Side-chain swaps in a minibinder against a Sphingomonas LprI-like protein

The target was a lysozyme inhibitor LprI-like N-terminal domain-containing protein from Sphingomonas, and the sequence used may cover just one domain of it. The site lay on its helices, a surface of mixed charged, polar and nonpolar side chains.

Target sequence: MRRVILIAGALSAAPAAAQSASDYRAADTQLNAAYRTVMARMQQIDRGTKPSDLPAPERSGPTYAQALLASQRAWLAYRDANCRAFSYEYRGGSAQGLSNRVCLTRVTRARTAELRQMQSIFAPK

Starting binder, 63 residues: MNVEKLEEAIEKYIKDPEDLEYIKREFDESKEELEEDPQAFENFKDRARIFAEDPELFDSFLS

In silico complex, binder last:
């Protein structure tokens, strides 16, 4: 039996990959739930907003729901590009995919926190 | 999970060519996982829905 280094890389790679996929899936689930909650609230605000409630410059701007949607689309593009860049620490290597998924999980959790903050800001009194 | 129907919904309801290219690339890269993991399927469906021109029709098509 080899001491501390007995094929440790091979033995740990499969559990780390499975854990990484599970962590990302959970983070993604929480993100989608948070986004749906804020979007439902934005749509509710939009239903209660008449054009006469807004100064003229704002009447041609995006609705609350449209602003959130645009924000989420931009964030998705940012996340994917950012985590691709982070994964280049291991570009072309066996750790690149794991590195990318760890980054995706971290950034996704951060966005969920932002969406929950937005939910709090726009909550009914 | 009906991955083939999800692909059809993506092609039918995502009209912006850049959005379609983005979602289709992610779909192709994830297809095996989507076939095997119900949570992955639902998560992807929710993400693709963000880009659908008529999200309620997208949902109905997949129901």
């Amino acid at each position: 039996m080899r001491r501390v280094i007995l094929i440790a890389g091979a033995l740990s790679a499969a559990p780390a990959a499975a854990q990484s996929a599970s962590d990302y899936r959970a983070a993604d689930t929480q993100l989608n739930a948070a986004y749906r909650t804020v979007m439902a609230r934005m749509q509710q605000i939009d239903r209660g907003t008449k054009p006469s409630d807004l100064p003229a410059p704002e009447r041609s701007g995006p609705t609350y729901a449209q602003a959130l949607l645009a924000s989420q689309r931009a964030w998705l593009a940012y996340r994917d590009a950012n985590c691709r860049a982070f994964s280049y620490e291991y570009r072309g290597g066996s750790a690149q995919g794991l590195s990318n998924r760890v980054c995706l999980t971290r950034v996704t959790r951060a966005r969920t926190a932002e969406l929950r903050q937005m939910q709090s800001i726009f909550a009914p009194k | 999970m009906n991955v083939e129907k999800l692909e059809e919904a993506i092609e039918k309801y995502i009209k912006d060519p850049e959005d379609l290219e983005y979602i289709k690339r992610e779909f192709d890269e994830s297809k095996e996982e989507l076939e095997e993991d119900p949570q992955a399927f639902e998560n992807f469906k929710d993400r693709a829905r963000i880009f659908a021109e008529d999200p309620e029709l997208f949902d109905s098509f997949l129901s």

The site took in target residues between Y24 and R36 and between L69 and D80, which the binder faced with its second and third helices and the loop joining them. All structures and effects on binding described here were computed by structure prediction, and none was measured at the bench. Each candidate carried one swap and was compared with the template, meaning the best design up to that point.

The first candidate changed D to E at position 19, in helix 2, and the modelled interface improved. The aspartate had formed a salt bridge with target R73, whereas the longer glutamate only grazed it. Elsewhere, the backbone of binder I50 gained a hydrogen bond to that same arginine, and binder N43 gained one to target N32. The benefit may therefore have been indirect, with the arginine freed to engage helix 3. E19 was carried forward.

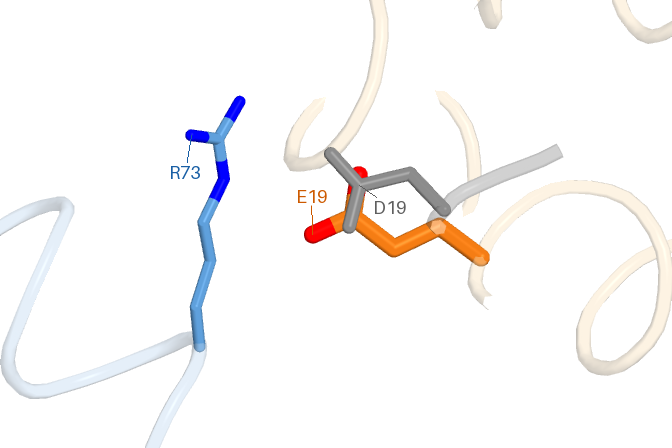
D to E at position 19 beside target R73, with the old side chain in gray, the new one in orange and the target in blue. Throughout, dashed lines are the polar contacts of just the one model drawn; the text counts only contacts that most of the models share.

Swapping Q to D at position 39, in helix 3, decreased predicted affinity. The glutamine had rested against target R25 and hydrogen-bonded to target T29. Aspartate kept no lasting contact, and the binder shifted on the target. An acid near an arginine can look attractive, but this one was probably too short to do the glutamine's job. The template kept Q39.

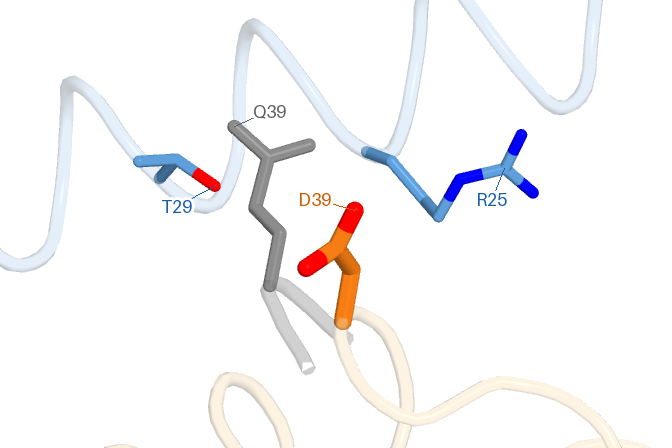
Q to D at position 39, with target R25 and T29.

Further along helix 3, D to S at position 46 was computed to be unfavorable. The aspartate had packed against target N32 and paired with target R36. With serine, the binder could not be placed reliably, so there were no new contacts to read. A side chain this small plausibly left too little surface against that patch, and the swap was dropped.

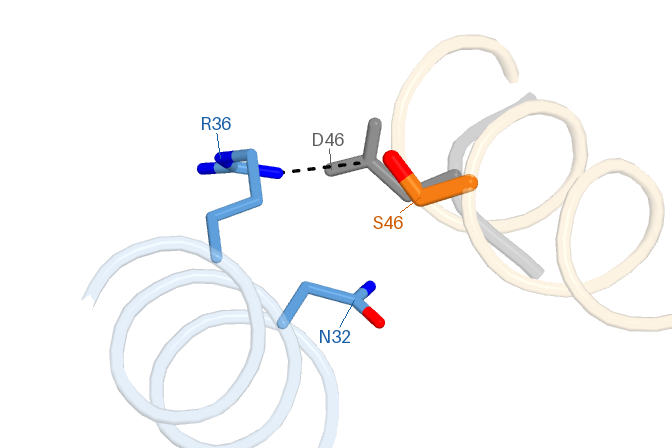
D to S at position 46, with target N32 and R36.

With I to E at position 50, also in helix 3, the candidate was expected to be a much weaker binder. The isoleucine had lain against target L76 while its backbone accepted a hydrogen bond from target R73. The glutamate variant found no dependable binding position, likely because a carboxylate is costly to bury against nonpolar surface. The template was unchanged.

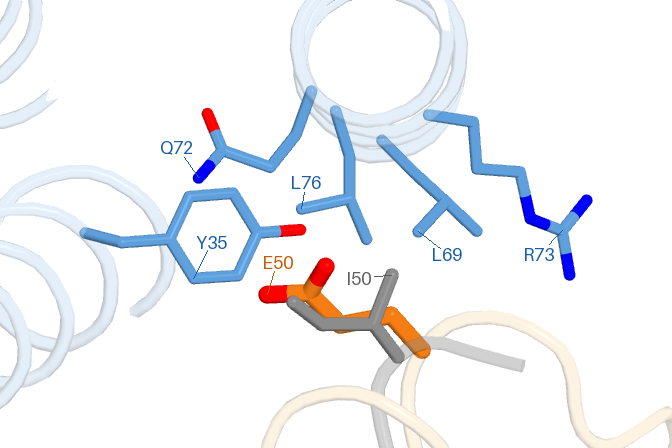
I to E at position 50, among target Y35, L69, Q72, R73 and L76.

Next door, F to M at position 51 was predicted to be damaging. The phenyl ring had packed against target R73 and L76, and with methionine the arrangement of the complex became uncertain. Methionine is also hydrophobic, so the result suggested a need for the ring's broad, rigid face. F51 stayed.

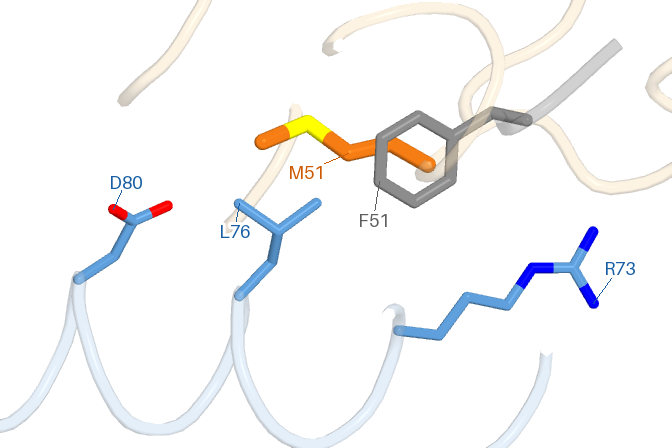
F to M at position 51, with target R73, L76 and D80.

In helix 2, E to Y at position 33 made the modelled interface deteriorate sharply. The glutamate had formed a salt bridge with target R25, and the tyrosine variant gave no trustworthy placement. Tyrosine can stack on arginine but cannot offer an opposite charge, which seemed to be what mattered here. The swap was set aside.

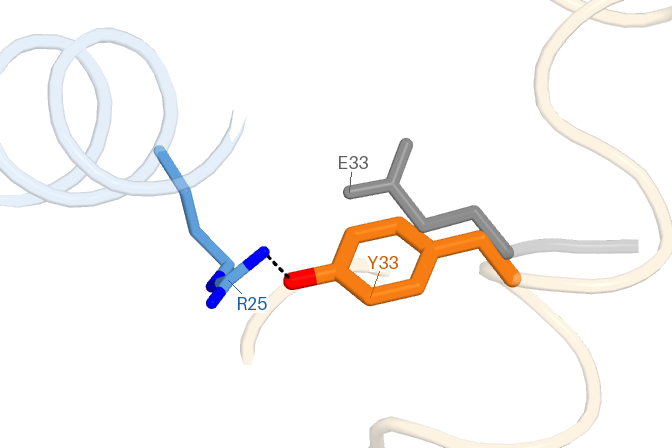
E to Y at position 33, with target R25.

Back in helix 3, D to F at position 46 increased predicted affinity. The salt bridge to target R36 was lost, but the ring packed against that arginine, kept the contact with target N32 and reached target Y35. Arginine has an aliphatic stem and a flat head group, both good partners for an aromatic ring, and the wider packing apparently outweighed the ion pair. F46 joined E19 in the template.

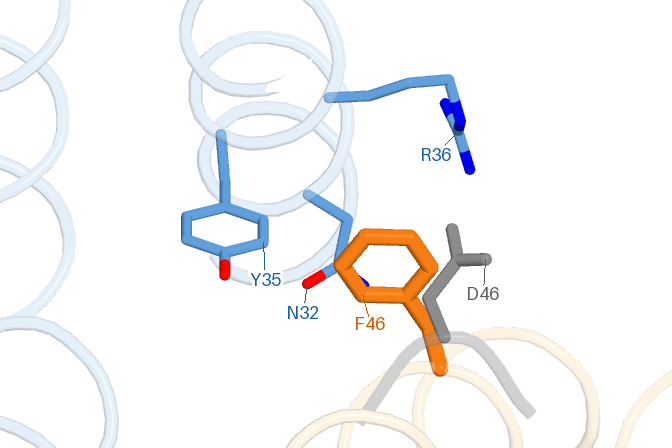
D to F at position 46, with target N32, Y35 and R36.

The candidate with N to D at position 43, in helix 3, was expected to be a weaker binder. On the target, the asparagine had packed against D28 and hydrogen-bonded to T29, N32 and the backbone of R25. Aspartate still bonded to T29 and N32, but it lost the bond to the R25 backbone and put a negative charge beside D28. Unlike an amide, a carboxylate cannot donate a hydrogen bond, and this probably compounded the repulsion. Among the other shifts, binder E19 gained a salt bridge to target R73, while binder Q39 lost its bond to target T29. N43 was retained.

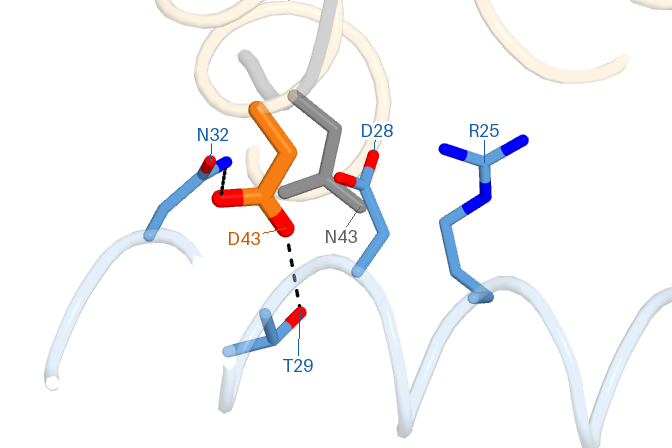
N to D at position 43, with target R25, D28, T29 and N32.

Changing F to W at position 46 was computed to be strongly unfavorable. Tryptophan still lay against target N32 and R36 but lacked the phenylalanine's contact with target Y35. Binder I50 also came away from target Y35 and L76 and leaned on target R73, and binder D37 stopped packing against target R25. The larger ring seemed to disturb the seating of its neighbors, and F46 remained.

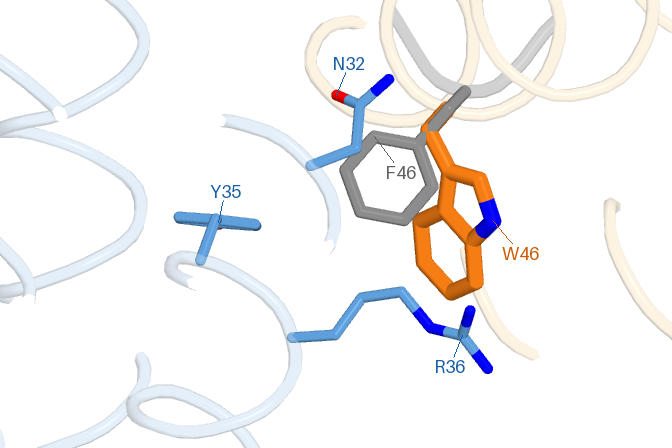
F to W at position 46, with target N32, Y35 and R36.

After I to F at position 50, predicted affinity decreased steeply. In the template, the isoleucine packed against target Y35, Q72 and L76. Phenylalanine kept Y35, Q72 and the backbone hydrogen bond to target R73, and exchanged L76 for target L69. These contacts alone did not explain so large a loss, though a rigid ring may have fitted the space poorly. The swap was not kept.

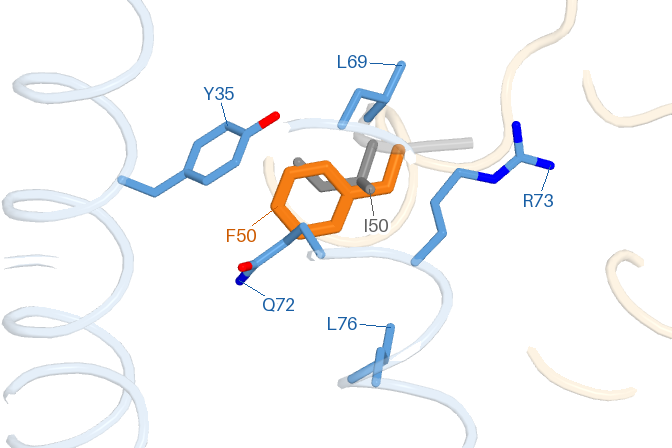
I to F at position 50, among target Y35, L69, Q72, R73 and L76.

A charge reversal, E to R at position 33, was predicted to be damaging. The salt bridge with target R25 gave way to a close approach of positive charges. Together with the tyrosine result, this pointed to a preference for an acid at this spot on helix 2, and the template kept E33.

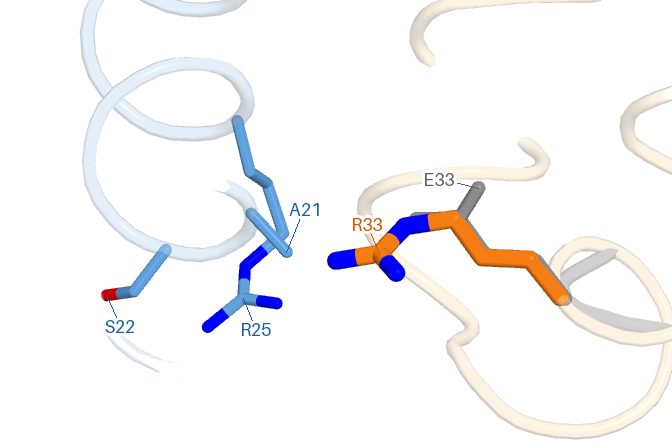
E to R at position 33, with target A21, S22 and R25.

With I to L at position 50, the modelled interface improved greatly. Leucine kept the packing against target Y35 and the backbone bond to target R73, and it touched target L69 in place of Q72 and L76. Elsewhere, binder N43 gained packing against target T29, binder E26 no longer sat close to the like charge of target D80, and binder R47 lost a hydrogen bond to target Y24. Reaching L69 could not be the whole explanation, since phenylalanine had reached it too. Leucine branches farther from the backbone than isoleucine and suits a helix better, so it may have settled in without the bulk of a ring. The template now carried E19, F46 and L50.

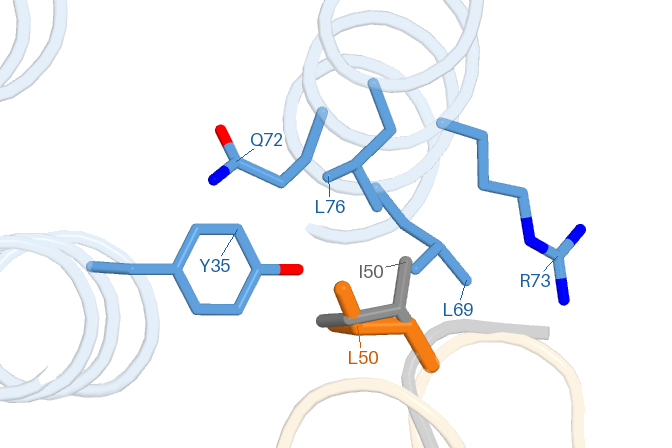
I to L at position 50, among target Y35, L69, Q72, R73 and L76.

In helix 2, E to K at position 26 was computed to be highly unfavorable. The glutamate had made no persistent contact with the target, and lysine merely brushed target D80. Binder Y22 gained packing against target L76, binder R47 regained its bond to target Y24, and binder L50 touched target Q72. Nothing in these contacts clearly accounted for the loss. E26 stayed.

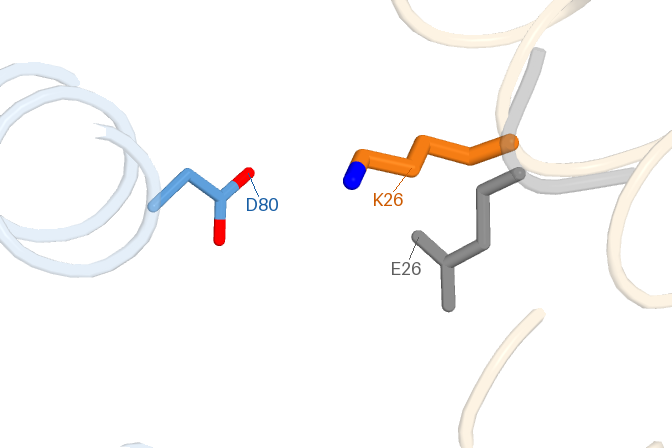
E to K at position 26, with target D80.

The candidate carrying F to K at position 51 was expected to be a far weaker binder. Where the ring had covered target R73 and L76, lysine left the binder without a well-defined position. It would have removed the aromatic surface and brought a positive charge near the arginine, either of which could have contributed. The swap was discarded.

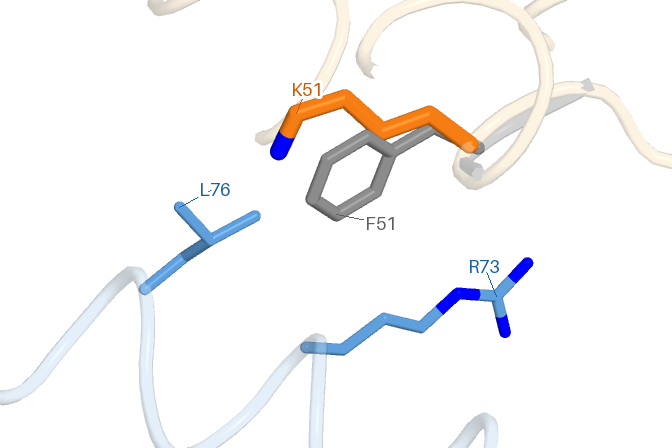
F to K at position 51, with the variant laid onto the template's pose beside target R73 and L76.

Swapping N to D at position 2, in the loop at the binder's N terminus, was predicted to be tolerated, with essentially no change. Neither side chain engaged the target in any lasting way, so the added charge presumably had little to act on. With nothing gained, the template kept N2.

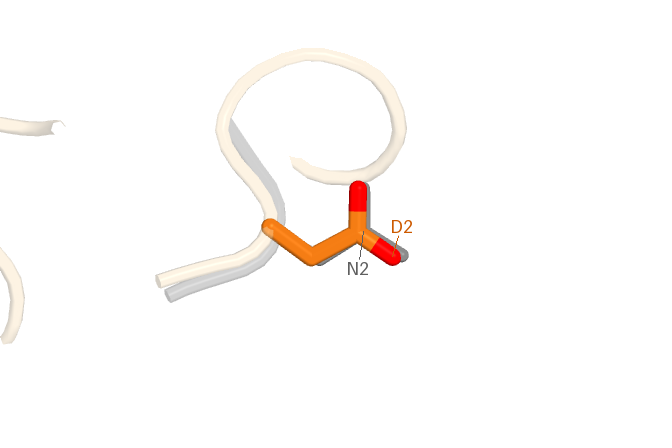
N to D at position 2, with no target residue near enough to be drawn.

When F to M at position 51 was tried again, now alongside F46 and L50, predicted affinity decreased greatly. This time the binder could be placed, and methionine only skimmed target R73 and L76. Binder E19 gained a salt bridge to target R73, but binder D37 and Q39 lost their packing against target R25, and binder N43 lost its bond to that residue's backbone. The ring thus appeared to help seat even the far end of helix 3. F51 was kept.

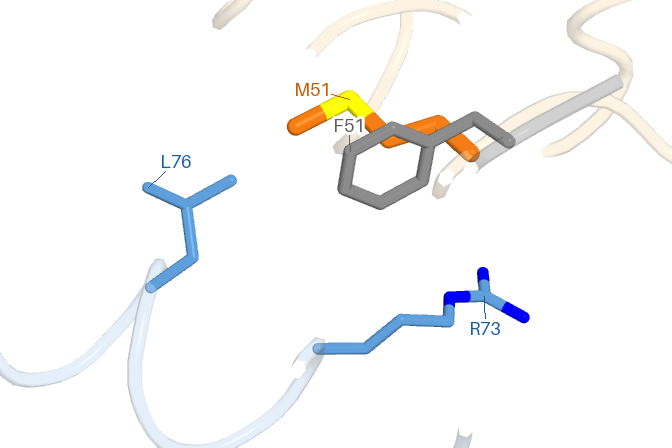
F to M at position 51, with target R73 and L76.

The swap of N to K at position 43 was predicted to be severely damaging. The asparagine had fitted against target D28 and T29, with hydrogen bonds to the target's T29, N32 and R25 backbone. No credible complex emerged with lysine. Since aspartate had also fared worse, the position seemed to call for a compact, neutral group that both donates and accepts hydrogen bonds. The template did not change.

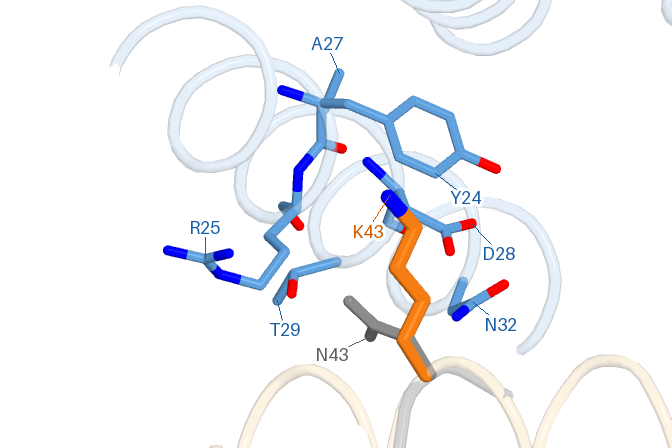
N to K at position 43, with the variant laid onto the template's pose near target R25, D28, T29 and N32.

With Y to E at position 22, in helix 2, the modelled interface deteriorated markedly. The tyrosine had packed against target D80 and hydrogen-bonded to it. Glutamate held no stable contact, and binder N43 lost its packing against target T29. Replacing a hydroxyl-bearing ring with a shorter acid probably removed both the reach and the donor that the target's aspartate needed. Y22 remained.

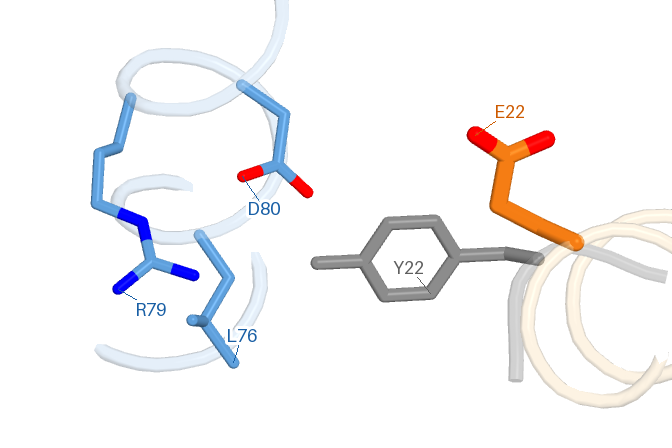
Y to E at position 22, with target L76, R79 and D80.

The best design overall combined D to E at position 19, D to F at position 46 and I to L at position 50. It was expected to be a much stronger binder than the starting design, and its interface was predicted with confidence.

Final sequence: MNVEKLEEAIEKYIKDPEELEYIKREFDESKEELEEDPQAFENFKFRARLFAEDPELFDSFLS

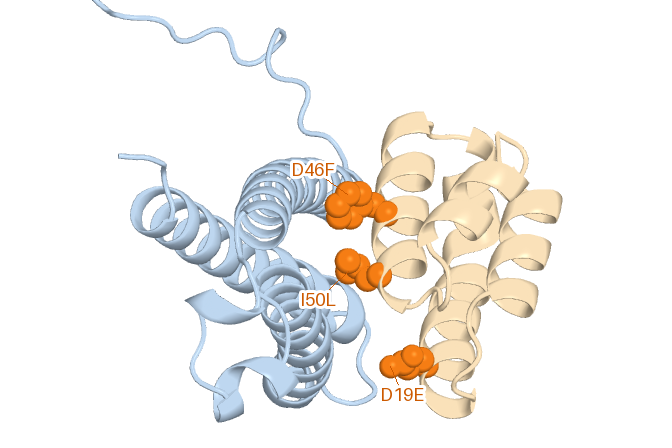
The whole final complex, with the target in pale blue, the binder in pale orange and the side chains that differ from the start as orange spheres.

Taken together, the predictions favored a binder whose third helix presented a closely sized hydrophobic face. That meant phenylalanine at position 46 against target N32, Y35 and R36, leucine at position 50 against target Y35 and L69, and phenylalanine at position 51 against target R73 and L76. Beside this face they favored neutral amides, with binder Q39 and N43 bonding to the target stretch from R25 to N32. On helix 2 they favored an acid at position 33 for target R25, tyrosine at position 22 for target D80, and glutamate over aspartate at position 19. Binder D37 and R47 formed salt bridges with target R25 and D28 respectively, though neither was varied.

The predictions disfavored the charged replacements tried at binder positions 22, 39, 43, 50 and 51, lysine at 26, and loss of the acid at 33. Shape appeared to count as much as polarity, since serine or tryptophan at 46, phenylalanine at 50 and methionine at 51 all lowered predicted affinity.